Client: The target is a helix-turn-helix transcriptional regulator from Pseudomonadota.

Its sequence is: MIEQEIALRILASPHLPMLRRLLHHGTAEQKIAQTIAYFNKHYADKIDIETLADEQSMSVSSFRQHFKKITGVSPLQYQKQLRLQNARRLMFKHHFDATSVAYEVGYESVSQFNREYARMFGEPPLRDMQRLKDDEMYFGRIV

The starting minibinder is: DDDERRRRRMRVFEALMNRALLRLRRILRRRRRRDDDDDDDDDDDESLRQEALQIVSNALFYMQVYLEDSNDPDFVRLALRYKRSILRLASQ

The predicted pose of the binder on its target:
Amino acid sequence: MIEQEIALRILASPHLPMLRRLLHHGTAEQKIAQTIAYFNKHYADKIDIETLADEQSMSVSSFRQHFKKITGVSPLQYQKQLRLQNARRLMFKHHFDATSVAYEVGYESVSQFNREYARMFGEPPLRDMQRLKDDEMYFGRIV
Amino acid sequence: DDDERRRRRMRVFEALMNRALLRLRRILRRRRRRDDDDDDDDDDDESLRQEALQIVSNALFYMQVYLEDSNDPDFVRLALRYKRSILRLASQ
């Protein structure tokens, strides 16, 4: 169980050779790979699953089933993970504060963003940034 | 010089990854042991699961950030080796 969840987190990472492998498989896998590329570019936008399924000539049920088979999560869960992962990156690399980043990645509520961030990363945004920077600085001193 | 900065960044990255692997190994051993004991530790098991996922998420985060700033294919190969090590550890 935990092993599968770890594998899914690795497979869901943004720099995936997985997308290139999917391009050489059947039509459903190619359609889902195109949808993943769309999500990676438009994660902050409101996503209409019915429209995305129609664009791929799939029923919503078939689209959800194939998406979960390939990514391990539902389309909305995948978008949530992308929003939170990109928020983390924006705060770390580009010095966005938590309020600004919540809206930048498509949240309408900072309190909802903070709760979901802490659930996914184990810490609220400010404390998470301090921990990540402190760890990097620690090893920067001793290496 | 630019090569020295890249080597230092790579050493910092390796240190972050090696600590993640050690902590992940410890958590997964504790989780396996608690399953064998079969006591009322569902909350403890969930806590260990969340800790493990947090360690993996942090490792993947550093991989993303460090790879975005690098055109170095040796760095890409190193990151892939660590991804495989995490998977191997999780499957034991």

Consultant: Every structure and every effect on binding discussed here is computed, not measured.

Client: In the first trial, is binding enhanced by Val65Phe?

Consultant: No, predicted binding is diminished, so the starting design remains the template, the best design so far. Val65, on binder helix 2, rests against the target's Phe92 and Lys93. Phenylalanine keeps only the Phe92 contact, which suggests that its ring fits this spot less well.

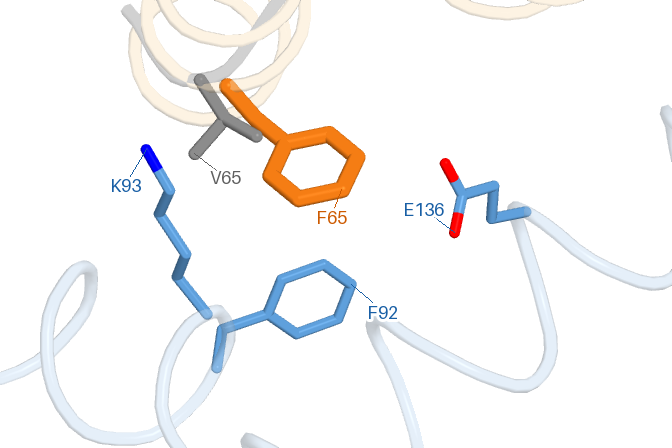
Val65Phe near target Phe92, Lys93 and Glu136, with the old side chain gray, the new one orange and target residues blue. Throughout, dashed lines are the polar contacts of just the one model drawn; the text follows the consensus of the predictions, so the two can differ.

Client: Does Asn58Thr + Ser91Ala make the binder stickier?

Consultant: Yes, it is predicted to be stickier, and becomes the template. On helix 2, position 58 switches its hydrogen bond from target Arg88 to Arg131, while binder Ser57 picks up Arg88. On helix 3, Ala91 settles against target Glu3, which serine only grazes. Some contacts elsewhere are lost, and neither mutation can be credited alone.

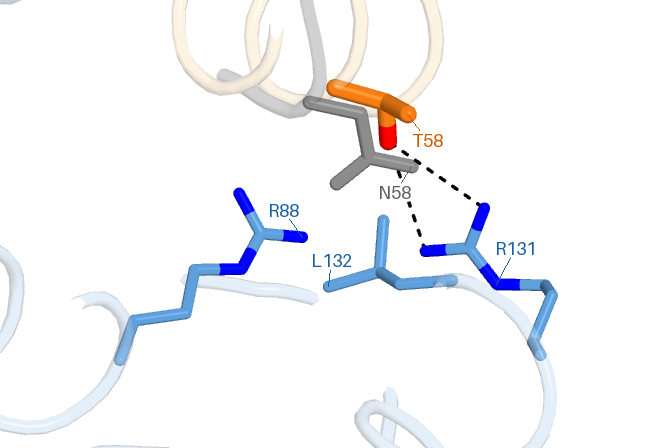
Asn58Thr with target Arg88, Arg131 and Leu132.

Client: What happens to affinity with Arg11Lys?

Consultant: Predicted affinity holds steady, and the template stays. Both long, positive side chains reach from helix 1 to lie against target Val143.

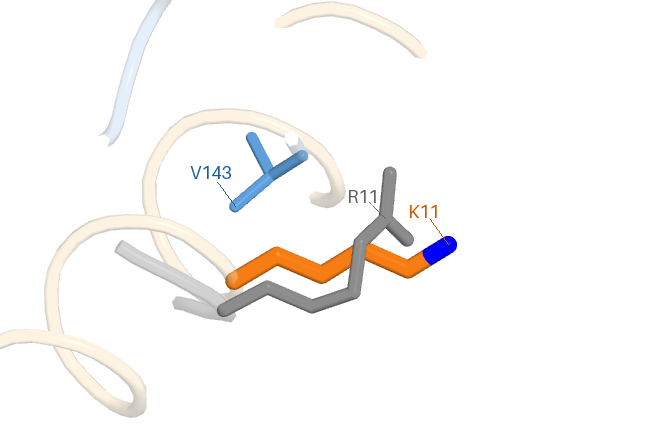
Arg11Lys beside target Val143.

Client: Is binding enhanced by Arg11Val + Arg49Phe + Val65Arg + Glu68Asp?

Consultant: No, predicted binding is greatly diminished, and no reliable pose emerges. In the template, Arg49 on helix 2 forms a salt bridge with target Glu5, which phenylalanine cannot make. Arg65 would also bring positive charge near target Lys93. Either could hurt, as could shortening residues 11 and 68.

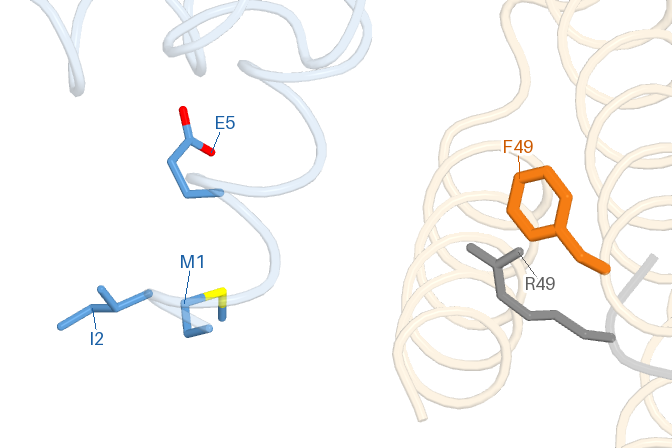
Arg49Phe with target Met1, Ile2 and Glu5.

Client: Does Tyr62Arg + Glu68Asp make it stickier?

Consultant: No, it is modelled as less sticky. On helix 2, Arg62 keeps tyrosine's contacts with target Leu132 and adds salt bridges to Asp135 and Glu136, while Asp68 still pairs with target Arg89 and Lys93. However, binder Ser57, Thr58 and Tyr66 lose their hydrogen bonds to target Arg88, Arg131 and Glu136, respectively. That disruption may outweigh the new charge pairs.

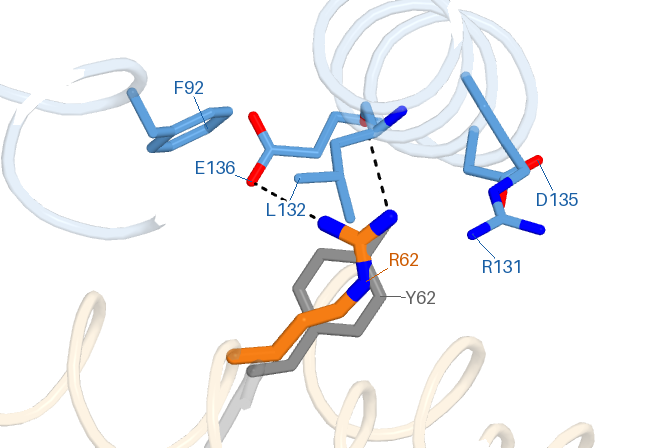
Tyr62Arg with target Leu132, Asp135 and Glu136.

Client: How does affinity respond to Arg31Lys + Ala91Val?

Consultant: Computed affinity falls. Lys31 on helix 1 makes fuller contact with target Ile2, but Val91 loses alanine's contact with target Glu3, and the binder shifts. Branched valine may suit that helix end poorly, though its effect is not isolated.

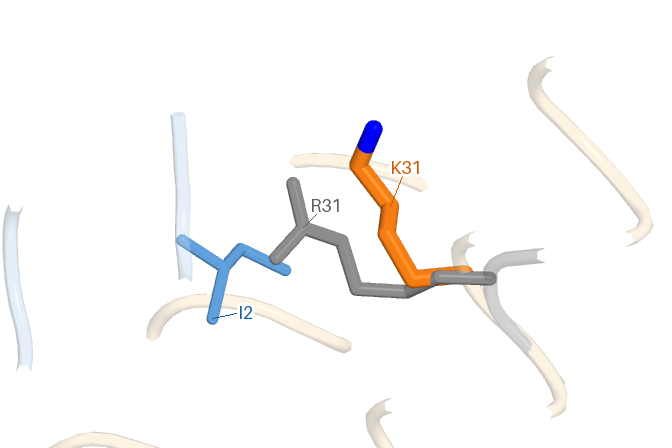
Arg31Lys near target Ile2, with the old binder laid onto the new pose.

Client: Does Leu16Ala + Arg19Tyr + Arg49Tyr + Phe61Ile enhance binding?

Consultant: No, predicted binding is sharply diminished, with no dependable placement of the binder. The template's Phe61 nestles among target Arg88, Arg89, Phe92 and Leu132, and its Leu16 meets target Asp135 and Phe139. Shrinking both while removing the salt bridges of binder Arg19 and Arg49 plausibly strips away too much.

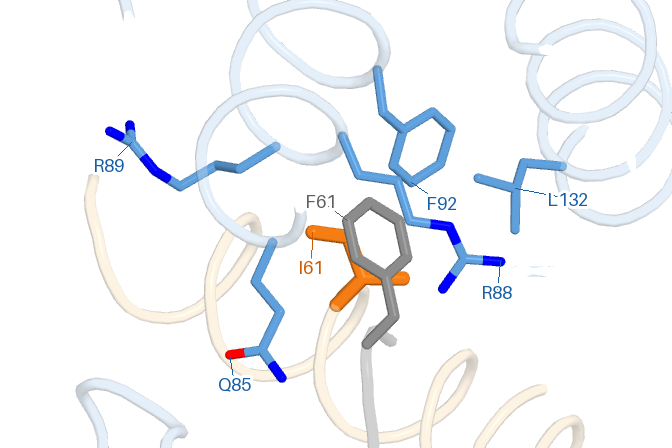
Phe61Ile among target Arg88, Arg89, Phe92 and Leu132.

Client: Is the binder stickier with Arg8Val + Arg49Phe + Phe61Gln + Glu68Gln?

Consultant: No, it is predicted to be far less sticky, and its pose is too uncertain to read. The mutations remove the Phe61 ring along with the charges that pair with target Glu5, Arg89 and Lys93. Which loss matters most is unclear.

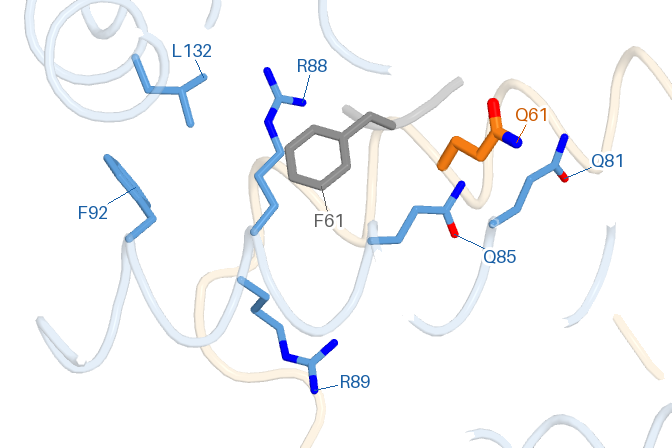
Phe61Gln among target Gln85, Arg88, Arg89 and Phe92.

Client: What does Arg8His do to affinity?

Consultant: Predicted affinity rises, and this becomes the template. Arg8 on helix 1 only brushes target Gly140 and Val143. Histidine sits against Gly140 and hydrogen bonds to its backbone. Glycine leaves its backbone accessible, which probably suits a compact polar ring.

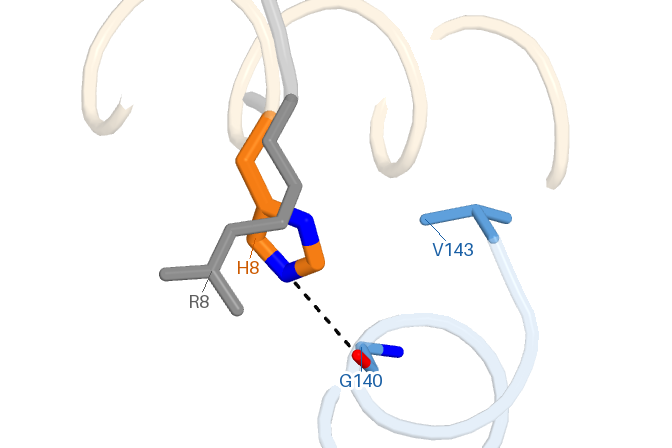
Arg8His with target Gly140 and Val143.

Client: Is binding enhanced by Val65Ala?

Consultant: No, modelled binding is greatly diminished. Alanine hardly reaches target Phe92 and Lys93, and the hydrogen bonds of binder Ser57 and Thr58 rearrange. Since phenylalanine also does worse, the site seems to need a nonpolar side chain of about valine's size.

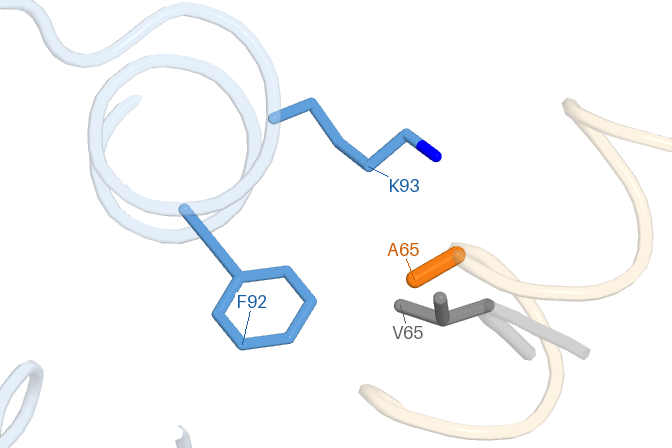
Val65Ala beside target Phe92 and Lys93.

Client: Does Arg19Tyr + Ala52Glu + Gln64Pro + Lys83Ala make it stickier?

Consultant: No, less sticky in the prediction. Tyr19 keeps contact with target Phe139 but gives up the salt bridge to Asp135, and Ala83 on helix 3 loses target Ile10. Glu52 and Pro64 meet target Ile2 and His15, respectively, although proline may strain helix 2.

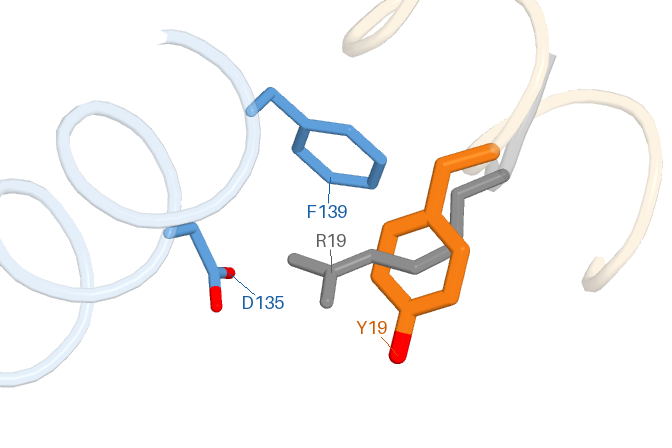
Arg19Tyr with target Asp135 and Phe139.

Client: What happens to affinity when Ser57Thr is introduced?

Consultant: Computed affinity holds steady, so the template is unchanged. Serine's hydrogen bonds to target Arg9 and Arg88 give way to contact with Phe121. The pose moves, and binder Thr58 switches from target Arg131 to Arg88. The gains and losses appear to cancel.

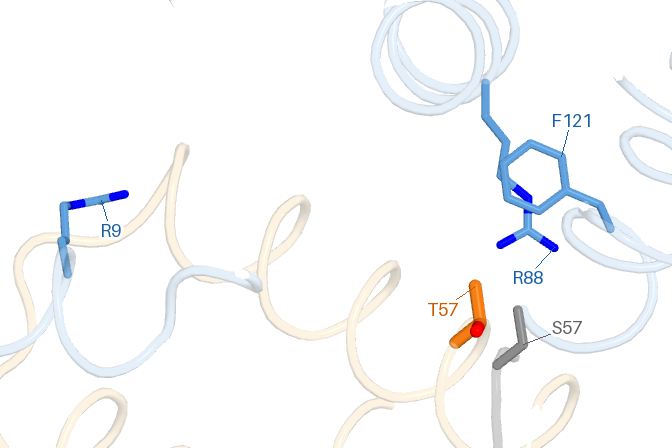
Ser57Thr with target Arg9, Arg88 and Phe121.

Client: Is binding enhanced by Leu53Phe + Ser57Thr + Phe61Thr + Leu80Arg?

Consultant: Yes, predicted binding is enhanced, and all four enter the template. The binder repositions, with residue 53 moving from target Ile2 and Glu5 to the nonpolar Leu8 and Met120. Thr61 trades the ring's broad packing for hydrogen bonds to target Gln85 and Arg88, which the backbone of binder Thr57 also engages. Arg80 makes no lasting contact. A smaller residue 61 may let helix 2 settle into this polar network, but no single mutation can take the credit.

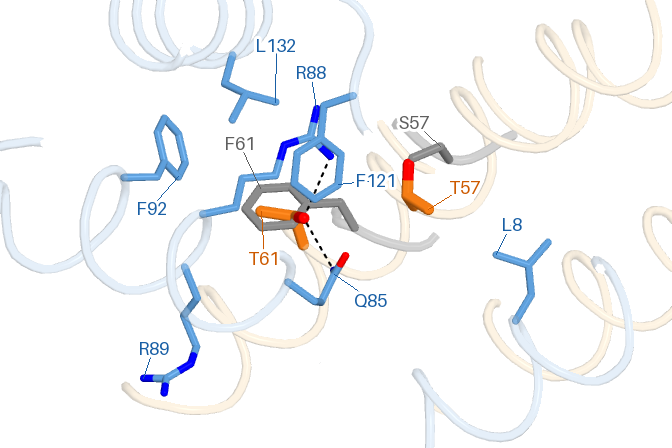
Phe61Thr + Ser57Thr with target Gln85, Arg88, Phe92 and Phe121.

Client: Does Arg19Lys + Arg31Pro + Ala52Thr + Phe53Ser make it stickier?

Consultant: No, it is modelled as about equally sticky, and is not kept. Lys19 preserves the salt bridge to target Asp135 and the contact with Phe139. The other three have no stable contact, giving up target Met1, Leu8 and Met120. The contacts do not explain why this costs so little, but Phe53 appears dispensable.

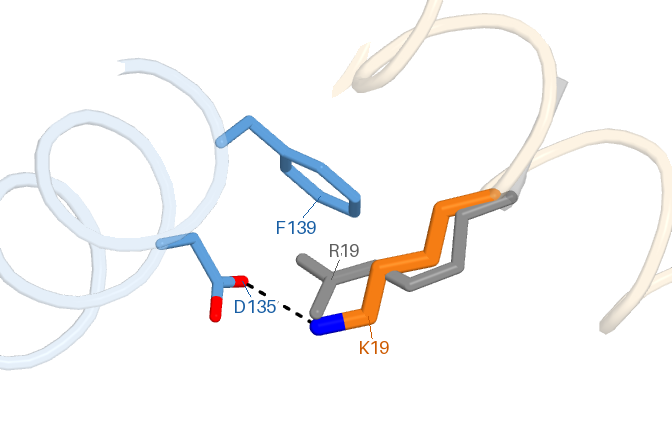
Arg19Lys with target Asp135 and Phe139.

Client: Where does affinity go with Arg31Gln + Leu48Tyr?

Consultant: It is predicted to hold steady, and the template stands. Gln31 loosens the contact with target Met1, while position 48 on helix 2 has no steady partner before or after. Binder Ala52 and Ala91 gain contacts with target Met1 and Glu5, without evident net benefit.

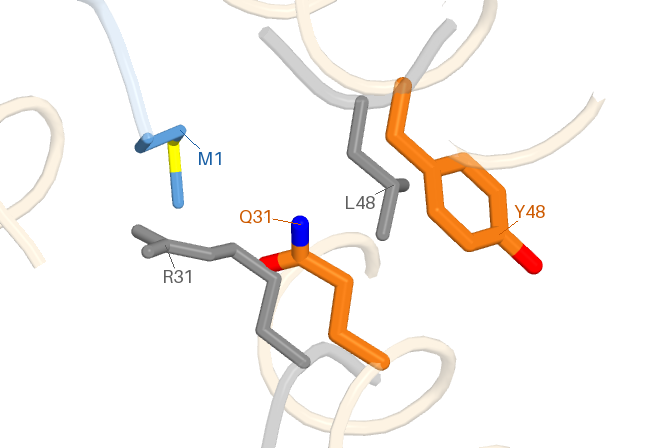
Arg31Gln + Leu48Tyr with target Met1.

Client: Does Ala15Arg + Phe53Gln + Thr61Asp + Val65Leu enhance binding?

Consultant: No, expected binding is greatly diminished, and there is no trustworthy pose. The template's Ala15, on helix 1, lies against target Phe139, where arginine may be too bulky. Asp61 could disturb the hydrogen bonds to target Gln85 and Arg88, and Leu65 could crowd target Phe92. These remain inferences from the old contacts.

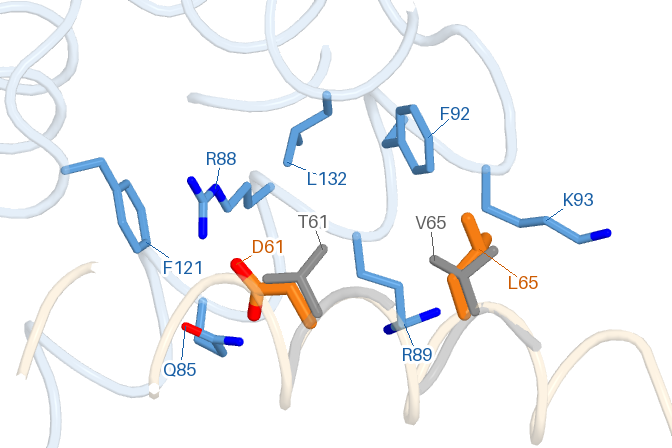
Thr61Asp + Val65Leu laid onto the earlier design's pose, with target Gln85, Arg88, Phe92 and Lys93.

Client: Is it stickier with Glu68Pro + Lys83Asp?

Consultant: No, it is computed to be less sticky. Pro68 loses the salt bridge to target Arg89, and Asp83 loses lysine's hydrogen bond to the backbone of target Ala12. The pose shifts, and binder Asp69 parts from target Lys93. Lost charge pairing and a proline in the helix are both plausible causes.

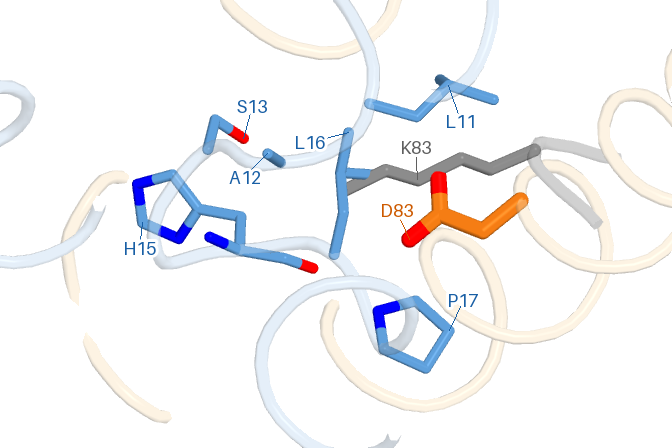
Lys83Asp near target Ala12, Ser13 and His15.

Client: What happens to affinity with Gln54Tyr?

Consultant: Predicted affinity holds steady, so Gln54 stays on helix 2. Glutamine hydrogen bonds to the backbone of target Met120 and touches Phe121, whereas tyrosine spreads across Met120, Phe121 and Gly122. Wider packing seems to offset the lost bond.

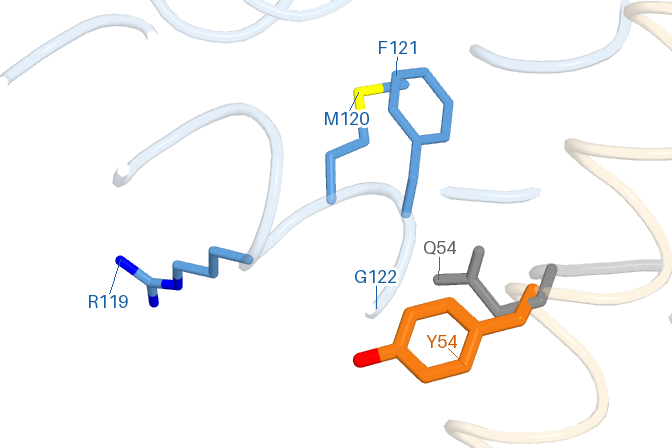
Gln54Tyr with target Met120, Phe121 and Gly122.

Client: Is binding enhanced by Leu16Pro?

Consultant: No, predicted binding is sharply diminished. Proline still touches target Phe139 but loses Asp135. Binder His8 also loses its bond to target Gly140, and binder Val12 slips from target Phe139 to Val143. Proline lacks the backbone hydrogen that a helix relies on, so it probably distorts this stretch of helix 1.

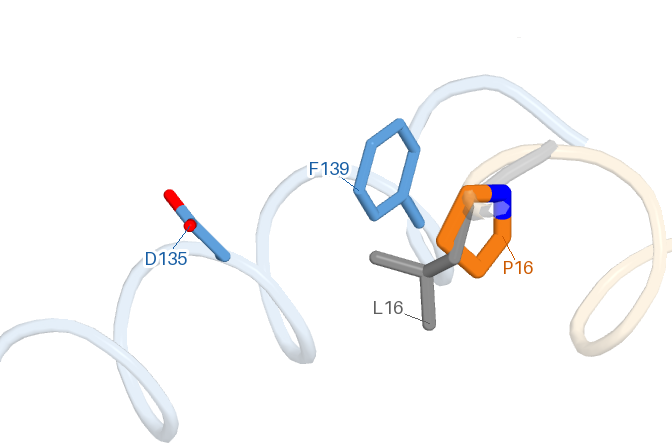
Leu16Pro with target Asp135 and Phe139.

Client: Which design is best overall?

Consultant: The template carrying Arg8His + Leu53Phe + Ser57Thr + Asn58Thr + Phe61Thr + Leu80Arg + Ser91Ala. It is predicted to bind far better than the start, with a confidently modelled interface.

Its sequence is: DDDERRRHRMRVFEALMNRALLRLRRILRRRRRRDDDDDDDDDDDESLRQEAFQIVTTALTYMQVYLEDSNDPDFVRLARRYKRSILRLAAQ

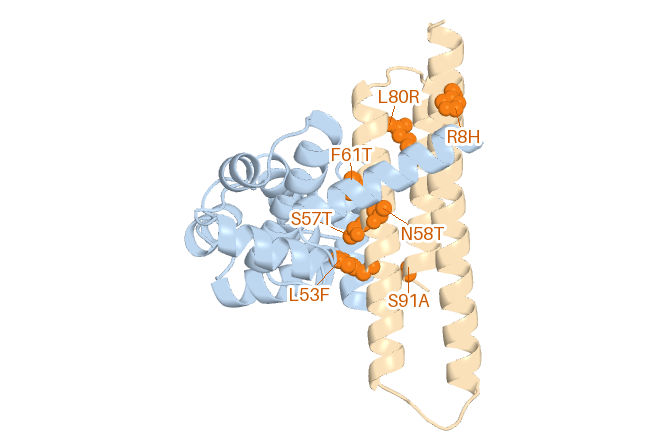
The final complex, with the target pale blue, the binder pale orange and side chains that differ from the start as orange spheres.

Client: What does this target want from a binder?

Consultant: The predictions favor an unbroken helix 1, with histidine at 8 bonding to the backbone of target Gly140, and nonpolar Val12, Ala15 and Leu16 around target Phe139. Arginine or lysine at 19 can pair with target Asp135.

On helix 2, they favor valine at 65 against target Phe92 and Lys93, and acidic residues at 68 and 69 facing target Arg89 and Lys93. Threonines at 57, 58 and 61 form hydrogen bonds around target Arg88, while tyrosines at 62 and 66 engage target Leu132 and Glu136. Single mutations support the choices at binder positions 8, 16 and 65; the rest rely on combined mutations or modelled contacts.

Binder positions 11, 31, 48, 53 and 54 look more tolerant. The predictions argue against alanine or phenylalanine at 65, proline within the main contact stretches, and removing several salt bridges at once, and they give no reason to add charge pairs at the expense of existing hydrogen bonds.